# Mutating a nanobody against a Neisseriaceae thermonuclease family protein

Target sequence: MWRYVLAIFWLCAYFSAPATAAPSGSLKDTRLNCRVVGISDGDTITCLAAATPHRIRLAGIDAPESKQAYGRRAKQALSQYIYRRNVYIRISDTDRYGRLVGTVYLDGSDINRQMIAAGWAWAYRRYAGADYINAEATARRQKRGLWQDANPVYPQDFRHQRPE

Starting nanobody (VHH) sequence: EVQLVESGGGLVQPGGSLRLSCTTSTSLGNILRMGWYRQAPGKQRELVASISLGGNTYYADSMKGRFTISRDNARNTVFLEMNNLTTEDTAVYYCNARVLIRNTTIPDYWGQGTQVTVSS

Predicted complex (target, then binder):
Amino acid sequence: MWRYVLAIFWLCAYFSAPATAAPSGSLKDTRLNCRVVGISDGDTITCLAAATPHRIRLAGIDAPESKQAYGRRAKQALSQYIYRRNVYIRISDTDRYGRLVGTVYLDGSDINRQMIAAGWAWAYRRYAGADYINAEATARRQKRGLWQDANPVYPQDFRHQRPE
Amino acid sequence: EVQLVESGGGLVQPGGSLRLSCTTSTSLGNILRMGWYRQAPGKQRELVASISLGGNTYYADSMKGRFTISRDNARNTVFLEMNNLTTEDTAVYYCNARVLIRNTTIPDYWGQGTQVTVSS
């Protein structure tokens, strides 16, 4: 009786041949552990790691500008989520000014996504994945945050009205 | 500790071309940004070009569109292709890397430099 069970398990073991697909084009998992010590606006923070402050741009989202409608509320929402908290940043890039570009995680939660889902930022369609785009669509449908406004202004369009 | 080894410098006539290489002791996936800097005699070290983890390139304003930075992840190498060189390009060229270490620090590492001399 017991010998028949063992034979079944051996057949299942050969079902999972190792995938031969090499990781191609995937970003390396580069994580920075830090404490959030500043919130500049709804998509920019300062995070302290080993006594060095780092400017972090939240990847894949675009929050209202500081002087734009909902800009202060987006900043306040981000502050309520992460100010003075220990987070990690999954770094995806850097810009020419030395800012780190990445995704903020608090206790396993994607805070960039949370900003979109709560209606405090757009998915930055050119660089955002399907998950962020879908979170924006849900926030729009449920009229969360800035989606209570009938005519919300895209941050890029607001910047073009103020070329400084 | 990350080590950077430059090569490809040398003597070239005006209008000539050189390709500098910088090979790293660590995977380029651990390097947030690499760059080329140069220092001419009596001058301050200046940025020439840099390339980010995501492949975004930046060139100093003094660039004349003659230089191209690129990377080869399989060889852990970053290149600077320099075309139509002039005597003003004579300098020691240094490779730089910003590297994430142990999830907590982002130090800069520097190579020893390679001499580029453009002489008629």

The site comprised the target's Thr30–Asn33 strand, the strand residues around His54, and the Ile91–Leu100 stretch, where Arg96 and Tyr97 formed a loop between strands. Numbering is sequential along each chain, not by an antibody scheme. All structures and changes in binding were computed, not measured. Each variant was made from, and compared with, the best design so far: the baseline.

## CDR1 and its neighbors at target Thr94

The first variant was Leu32Tyr + Arg33Ile + Leu100Phe. In the binder's CDR1, Leu32 packed against target Ile91, and both Arg33 and the Leu32 backbone hydrogen-bonded to target Thr94. Binder Leu100, in CDR3, lay against target Thr30–Leu32. The calculation strongly disfavored the combination and gave no reliable pose. Crowding by the aromatic rings or loss of the arginine's bonds could have been responsible.

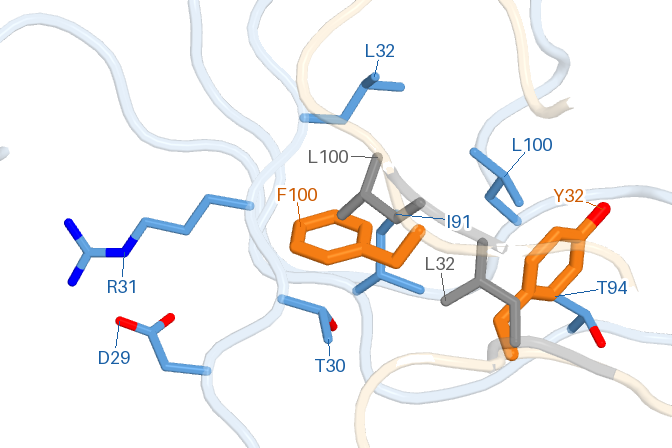
Leu32Tyr and Leu100Phe overlaid on the baseline pose near target Thr30–Leu32 and Ile91, with old side chains gray, new ones orange and target residues blue. Only one of the repeated predictions is pictured each time, with dashes for its possible hydrogen bonds; only those that persist from model to model count as bonds in the text.

Leu32Ile + Tyr58Asp altered the same CDR1 leucine and the CDR2 tyrosine that rested on target Arg96. It was computed to be unfavorable. The pose shifted, binder Ile32 packed on target Thr94, and Asp58 only grazed Arg96. Despite its complementary charge, the short aspartate probably could not replace the ring's broad surface.

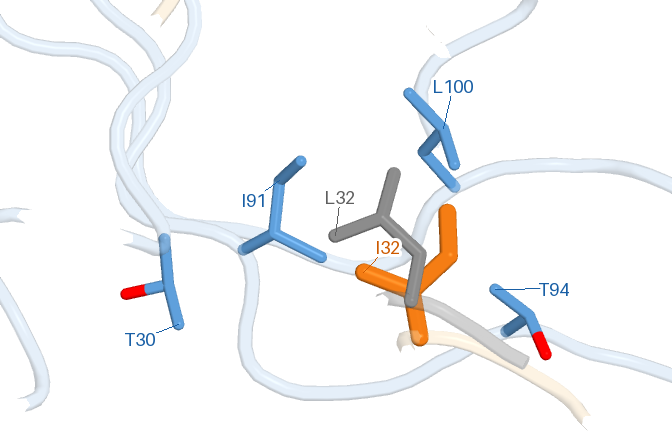
Leu32Ile with target Thr30, Ile91 and Thr94.

In Arg33Ile + Asn103Gly + Asp108Asn, the arginine bonded to target Thr94 was replaced along with two CDR3 residues. Asn103 had packed on target Arg31, hydrogen-bonded to its backbone and paired backbones with target Asn33; Asp108 had no lasting contact. This variant was strongly disfavored, with no dependable pose. Isoleucine's side chain cannot hydrogen-bond, and glycine may have loosened the backbone pairing.

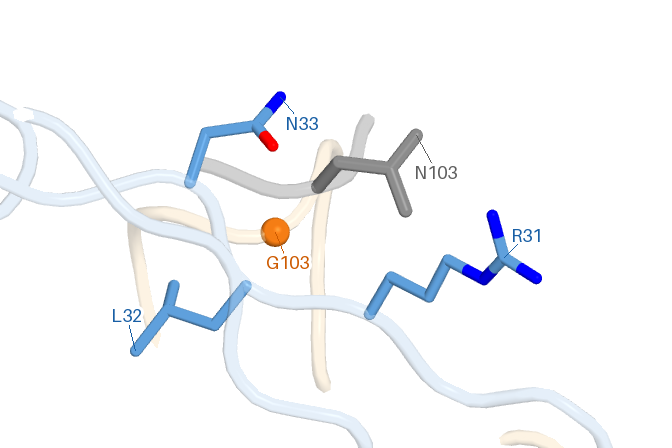
Asn103Gly overlaid on the baseline pose beside target Arg31–Asn33.

Leu32Asn + Tyr58Phe changed the binder residues lying against target Ile91 and Arg96, respectively. The result was computed to be highly unfavorable, and the complex could not be modelled with confidence. A polar amide was plausibly a poor partner for Ile91, though the missing tyrosine hydroxyl may also have mattered.

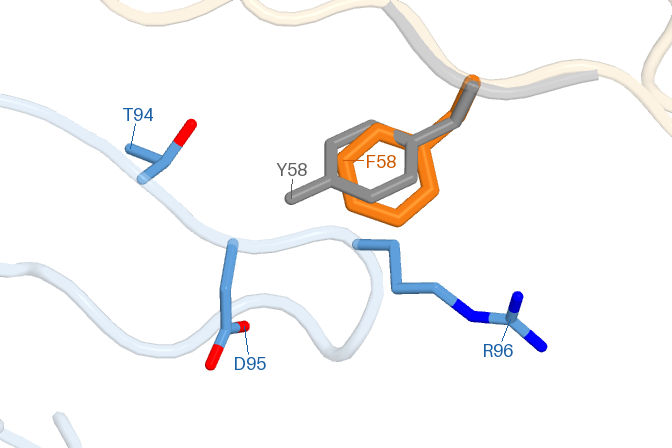
Tyr58Phe overlaid on the baseline pose near target Thr94–Arg96.

## CDR2 at target Asp93, and CDR3 along the strands

Ser52Ile + Leu53Val + Tyr58Phe lay entirely in CDR2. Binder Ser52 hydrogen-bonded to target Asp93, Leu53 brushed target Thr30 and Ile91–Asp93, and Tyr58 covered Arg96. The calculation strongly disfavored the set, leaving its placement uncertain. Putting a hydrocarbon where a hydroxyl had met a carboxylate was one likely cost.

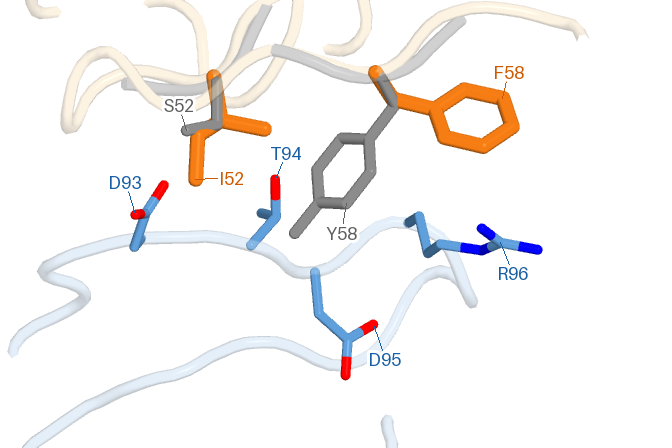
Ser52Ile and Tyr58Phe overlaid on the baseline pose along target Asp93–Arg96.

Arg33Ile + Arg102Gly + Asn103Gly replaced the binder's partners for target Thr94 and Arg31, plus a CDR3 arginine without steady contacts. It too was strongly disfavored and yielded no trustworthy pose. Every Arg33Ile variant had now fared badly, though the mutation was never tested alone, and adjacent glycines may have made CDR3 too flexible.

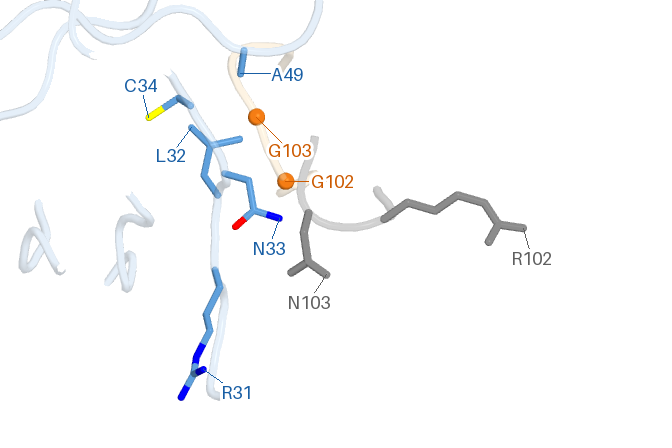
Arg102Gly and Asn103Gly overlaid on the baseline pose near target Arg31–Cys34.

Ser52Thr + Leu53Asn revisited the serine bonded to target Asp93 and the lightly touching leucine beside it. The pair was computed to be very unfavorable, with no convincing pose. Threonine kept a hydroxyl, so its extra methyl or the loss of the hydrophobic leucine may have been the problem.

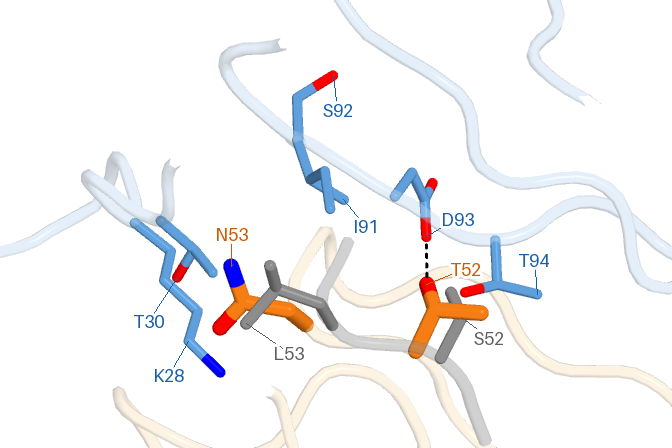
Ser52Thr and Leu53Asn with target Thr30 and Ile91–Thr94.

Leu100Ser + Ile106Phe changed two hydrophobic CDR3 residues: binder Leu100 packed on target Thr30–Leu32, and Ile106 on target His54 and Leu100. The calculation came out heavily against it and found no secure placement. Serine offered little packing surface, while phenylalanine may have been too bulky.

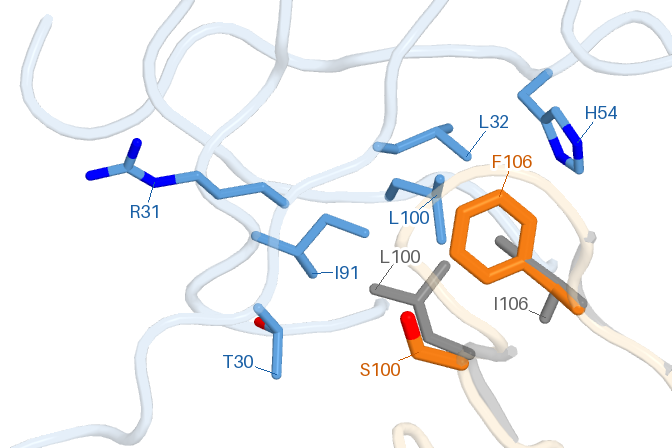
Leu100Ser and Ile106Phe overlaid on the baseline pose near target Thr30–Leu32, His54 and Leu100.

## The target's Arg96 loop and Thr30

Arg33His + Gly54Ile + Ile106Leu involved all three CDRs. Binder Arg33 bonded to target Thr94, the Gly54 backbone to Asp93, and Ile106 packed on target His54 and Leu100. This variant was favored by the calculation and became the baseline.

In a shifted pose, binder His33 packed against target Thr94, Tyr97 and Gly98 and hydrogen-bonded to the backbones of Asp95, Arg96 and Gly98. Binder Ile54 kept the backbone bond and added packing on Asp93, while Leu106 retained its predecessor's partners. Binder Asn30 gained a bond to the target Asp29 backbone and framework Leu47 reached target Arg96 and Tyr97, although binder Asn56 lost its bond to Asp93. A compact polar ring seemed to suit the loop's exposed backbone, but no mutation could be credited individually.

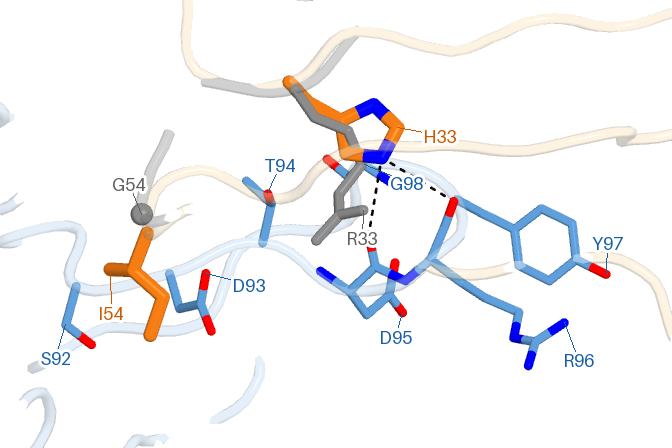
Arg33His and Gly54Ile along target Ser92–Gly98, with the old binder overlaid on the new pose.

Asn30Lys + Leu32Ile returned to CDR1, where Asn30 touched target Lys28 and the Asp29 backbone, and binder Leu32 still contacted Ile91 and Thr94. The pair was computed to be favorable and was carried forward. Lys30 hydrogen-bonded to target Thr30, and Ile32 packed on Thr94 while keeping the backbone bond; binder Asn103 lost its bond to the target Arg31 backbone. Lysine's reach may have helped. Leu32Ile had also appeared in a disfavored variant, suggesting that Tyr58Asp or the earlier pose caused that result.

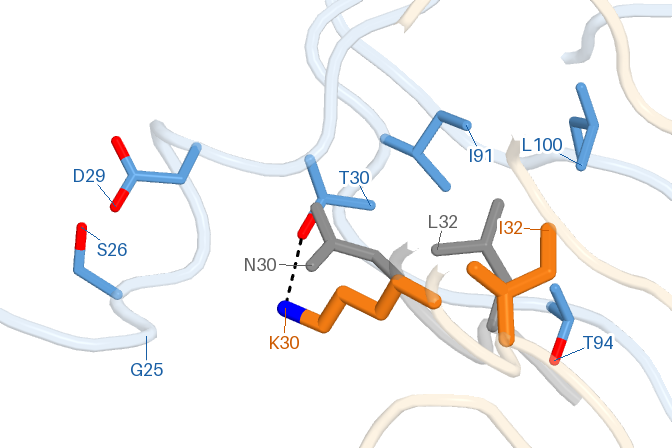
Asn30Lys and Leu32Ile with target Asp29, Thr30, Ile91 and Thr94.

## CDR2 and CDR3, from target Asp93 to His54

Asn56Ser + Tyr58Phe + Arg98Tyr changed a marginal contact with target Asp93, the ring on Arg96, and a CDR3 arginine. Binder Arg98 hydrogen-bonded to target His54 and the Gly98 backbone, and also packed on Gly98. The calculation strongly disfavored this variant, and its pose was unreliable. Tyrosine probably could not reproduce the arginine's bridge, though Tyr58Phe was again a possible contributor.

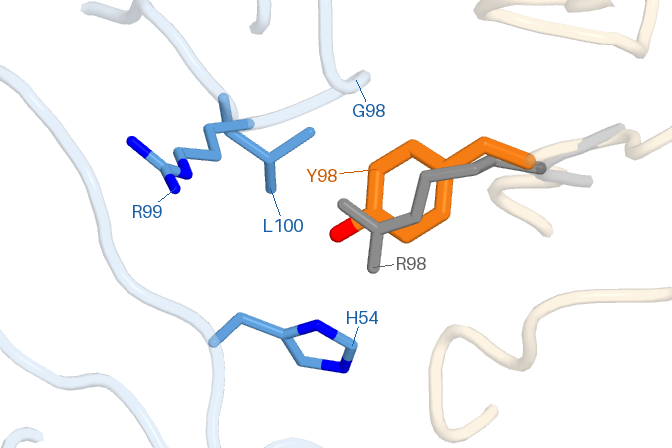
Arg98Tyr overlaid on the baseline pose near target His54 and Gly98–Leu100.

Ser52Tyr + Thr104Ile + Thr105Trp enlarged the serine bonded to target Asp93 and two CDR3 threonines that skimmed the surface around target Leu32 and Ala50. It was computed to be highly unfavorable, and no credible pose emerged. Ser52 had now been enlarged in three ways, always alongside other mutations and always unfavorably, consistent with a tight space.

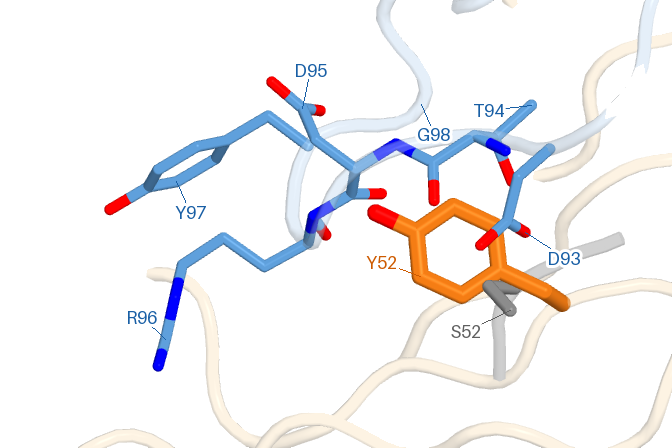
Ser52Tyr overlaid on the baseline pose beside target Asp93–Gly98.

Ser50Asn + Tyr59Trp + Arg98Asn altered the binder's bridge between target His54 and Gly98, plus two CDR2 contacts. Ser50 hydrogen-bonded to the target Arg96 backbone, and the Tyr59 backbone bonded to that same residue. Strongly disfavored by the calculation, the variant had no well-defined pose. Asparagine was probably too short to stand in for arginine, and the larger CDR2 residues may have crowded the loop.

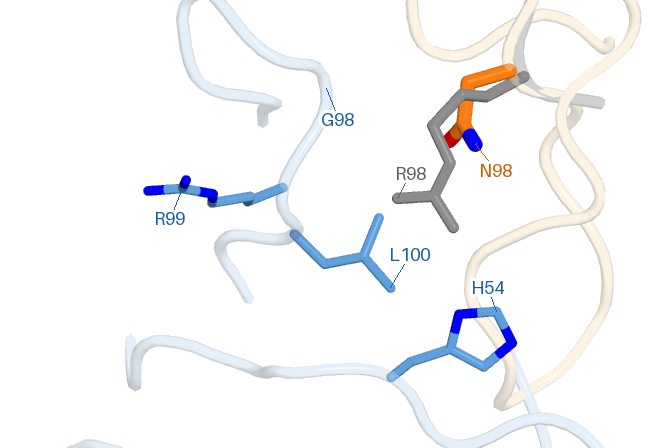
Arg98Asn overlaid on the baseline pose near target His54 and Gly98.

Ile31Val + Arg102Gly + Pro107Glu changed one CDR1 and two CDR3 residues, none in steady contact with the target. The calculation favored it, making it the new baseline. Glu107 hydrogen-bonded to and packed on target Thr52, Gly102 grazed target Arg31, and Val31 still made no steady contact.

Binder Leu106 also gained a backbone bond to target His54, perhaps because removing the neighboring proline freed the chain. This came despite binder Ile32 losing its backbone bond to Thr94 and binder Leu100 losing its packing on target Arg31 and Leu32. Arg102Gly was evidently tolerated here, with Asn103 intact.

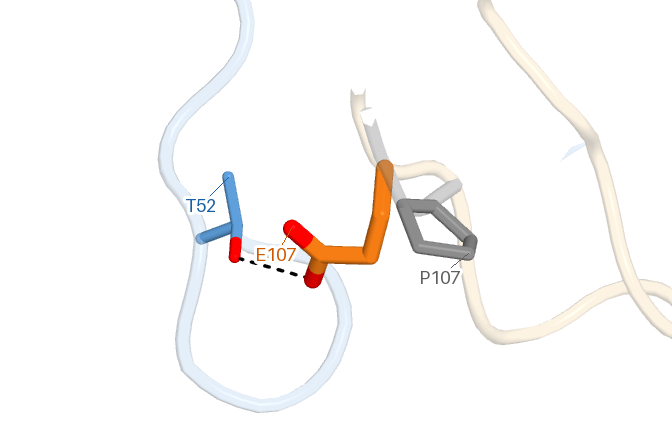
Pro107Glu beside target Thr52, with the old binder overlaid on the new pose.

Leu53Ile + Asn56Asp + Thr104Leu changed two CDR2 residues and a lightly touching CDR3 threonine. By then, binder Leu53 packed on target Ile91 and Asp93 and made backbone bonds to Asp93 and Thr94, while Asn56 again bonded to Asp93. The combination was computed to be very unfavorable, without a reliable pose. Repulsion between the new aspartate and Asp93 was a plausible cause, as was isoleucine's branching next to a bonded backbone.

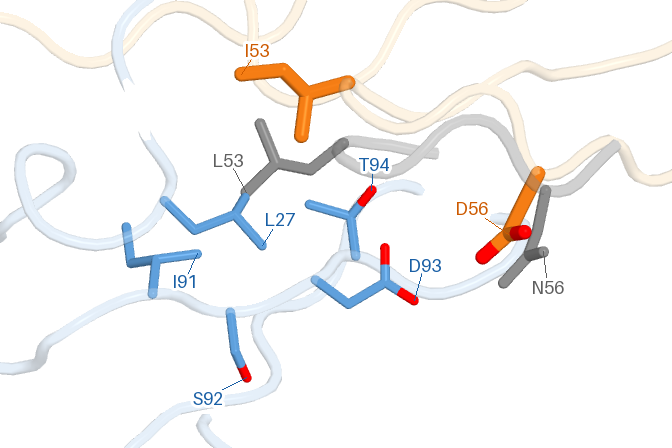
Leu53Ile and Asn56Asp overlaid on the baseline pose along target Ile91–Thr94.

## The whole interface

The best design carried Asn30Lys + Ile31Val + Leu32Ile + Arg33His + Gly54Ile + Arg102Gly + Ile106Leu + Pro107Glu. It was strongly favored over the start by the calculation, and its interface was modelled with confidence.

Final sequence: EVQLVESGGGLVQPGGSLRLSCTTSTSLGKVIHMGWYRQAPGKQRELVASISLIGNTYYADSMKGRFTISRDNARNTVFLEMNNLTTEDTAVYYCNARVLIGNTTLEDYWGQGTQVTVSS

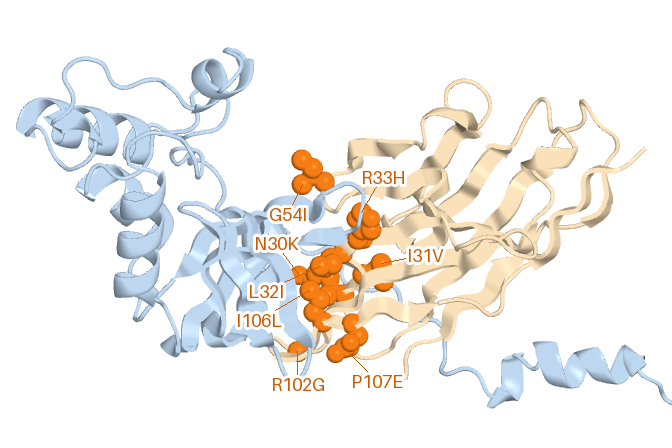
The final complex, with the target pale blue, the binder pale orange and side chains differing from the start as orange spheres.

The predictions favored an interface centered on target Asp93–Gly98. On the binder, that meant a compact polar ring at 33, small hydroxyls at 50 and 52, aliphatic side chains at 47, 53 and 54, a neutral hydrogen-bond donor at 56, and tyrosine at 58 over target Arg96. In CDR3, they favored Arg98 bridging target His54 and Gly98, Asn103 pairing backbones with target Asn33, Leu106 against target Leu32, His54 and Leu100, and Glu107 reaching target Thr52. Binder Lys30 added a polar contact with target Thr30.

Since mutations always came in groups, the cautions were inferences. The predictions argued against isoleucine at binder position 33, anything larger than serine at 52, negative charge beside target Asp93, and added aromatic bulk in CDR3. They also weighed against replacing binder Leu53, Tyr58, Arg98 or Asn103.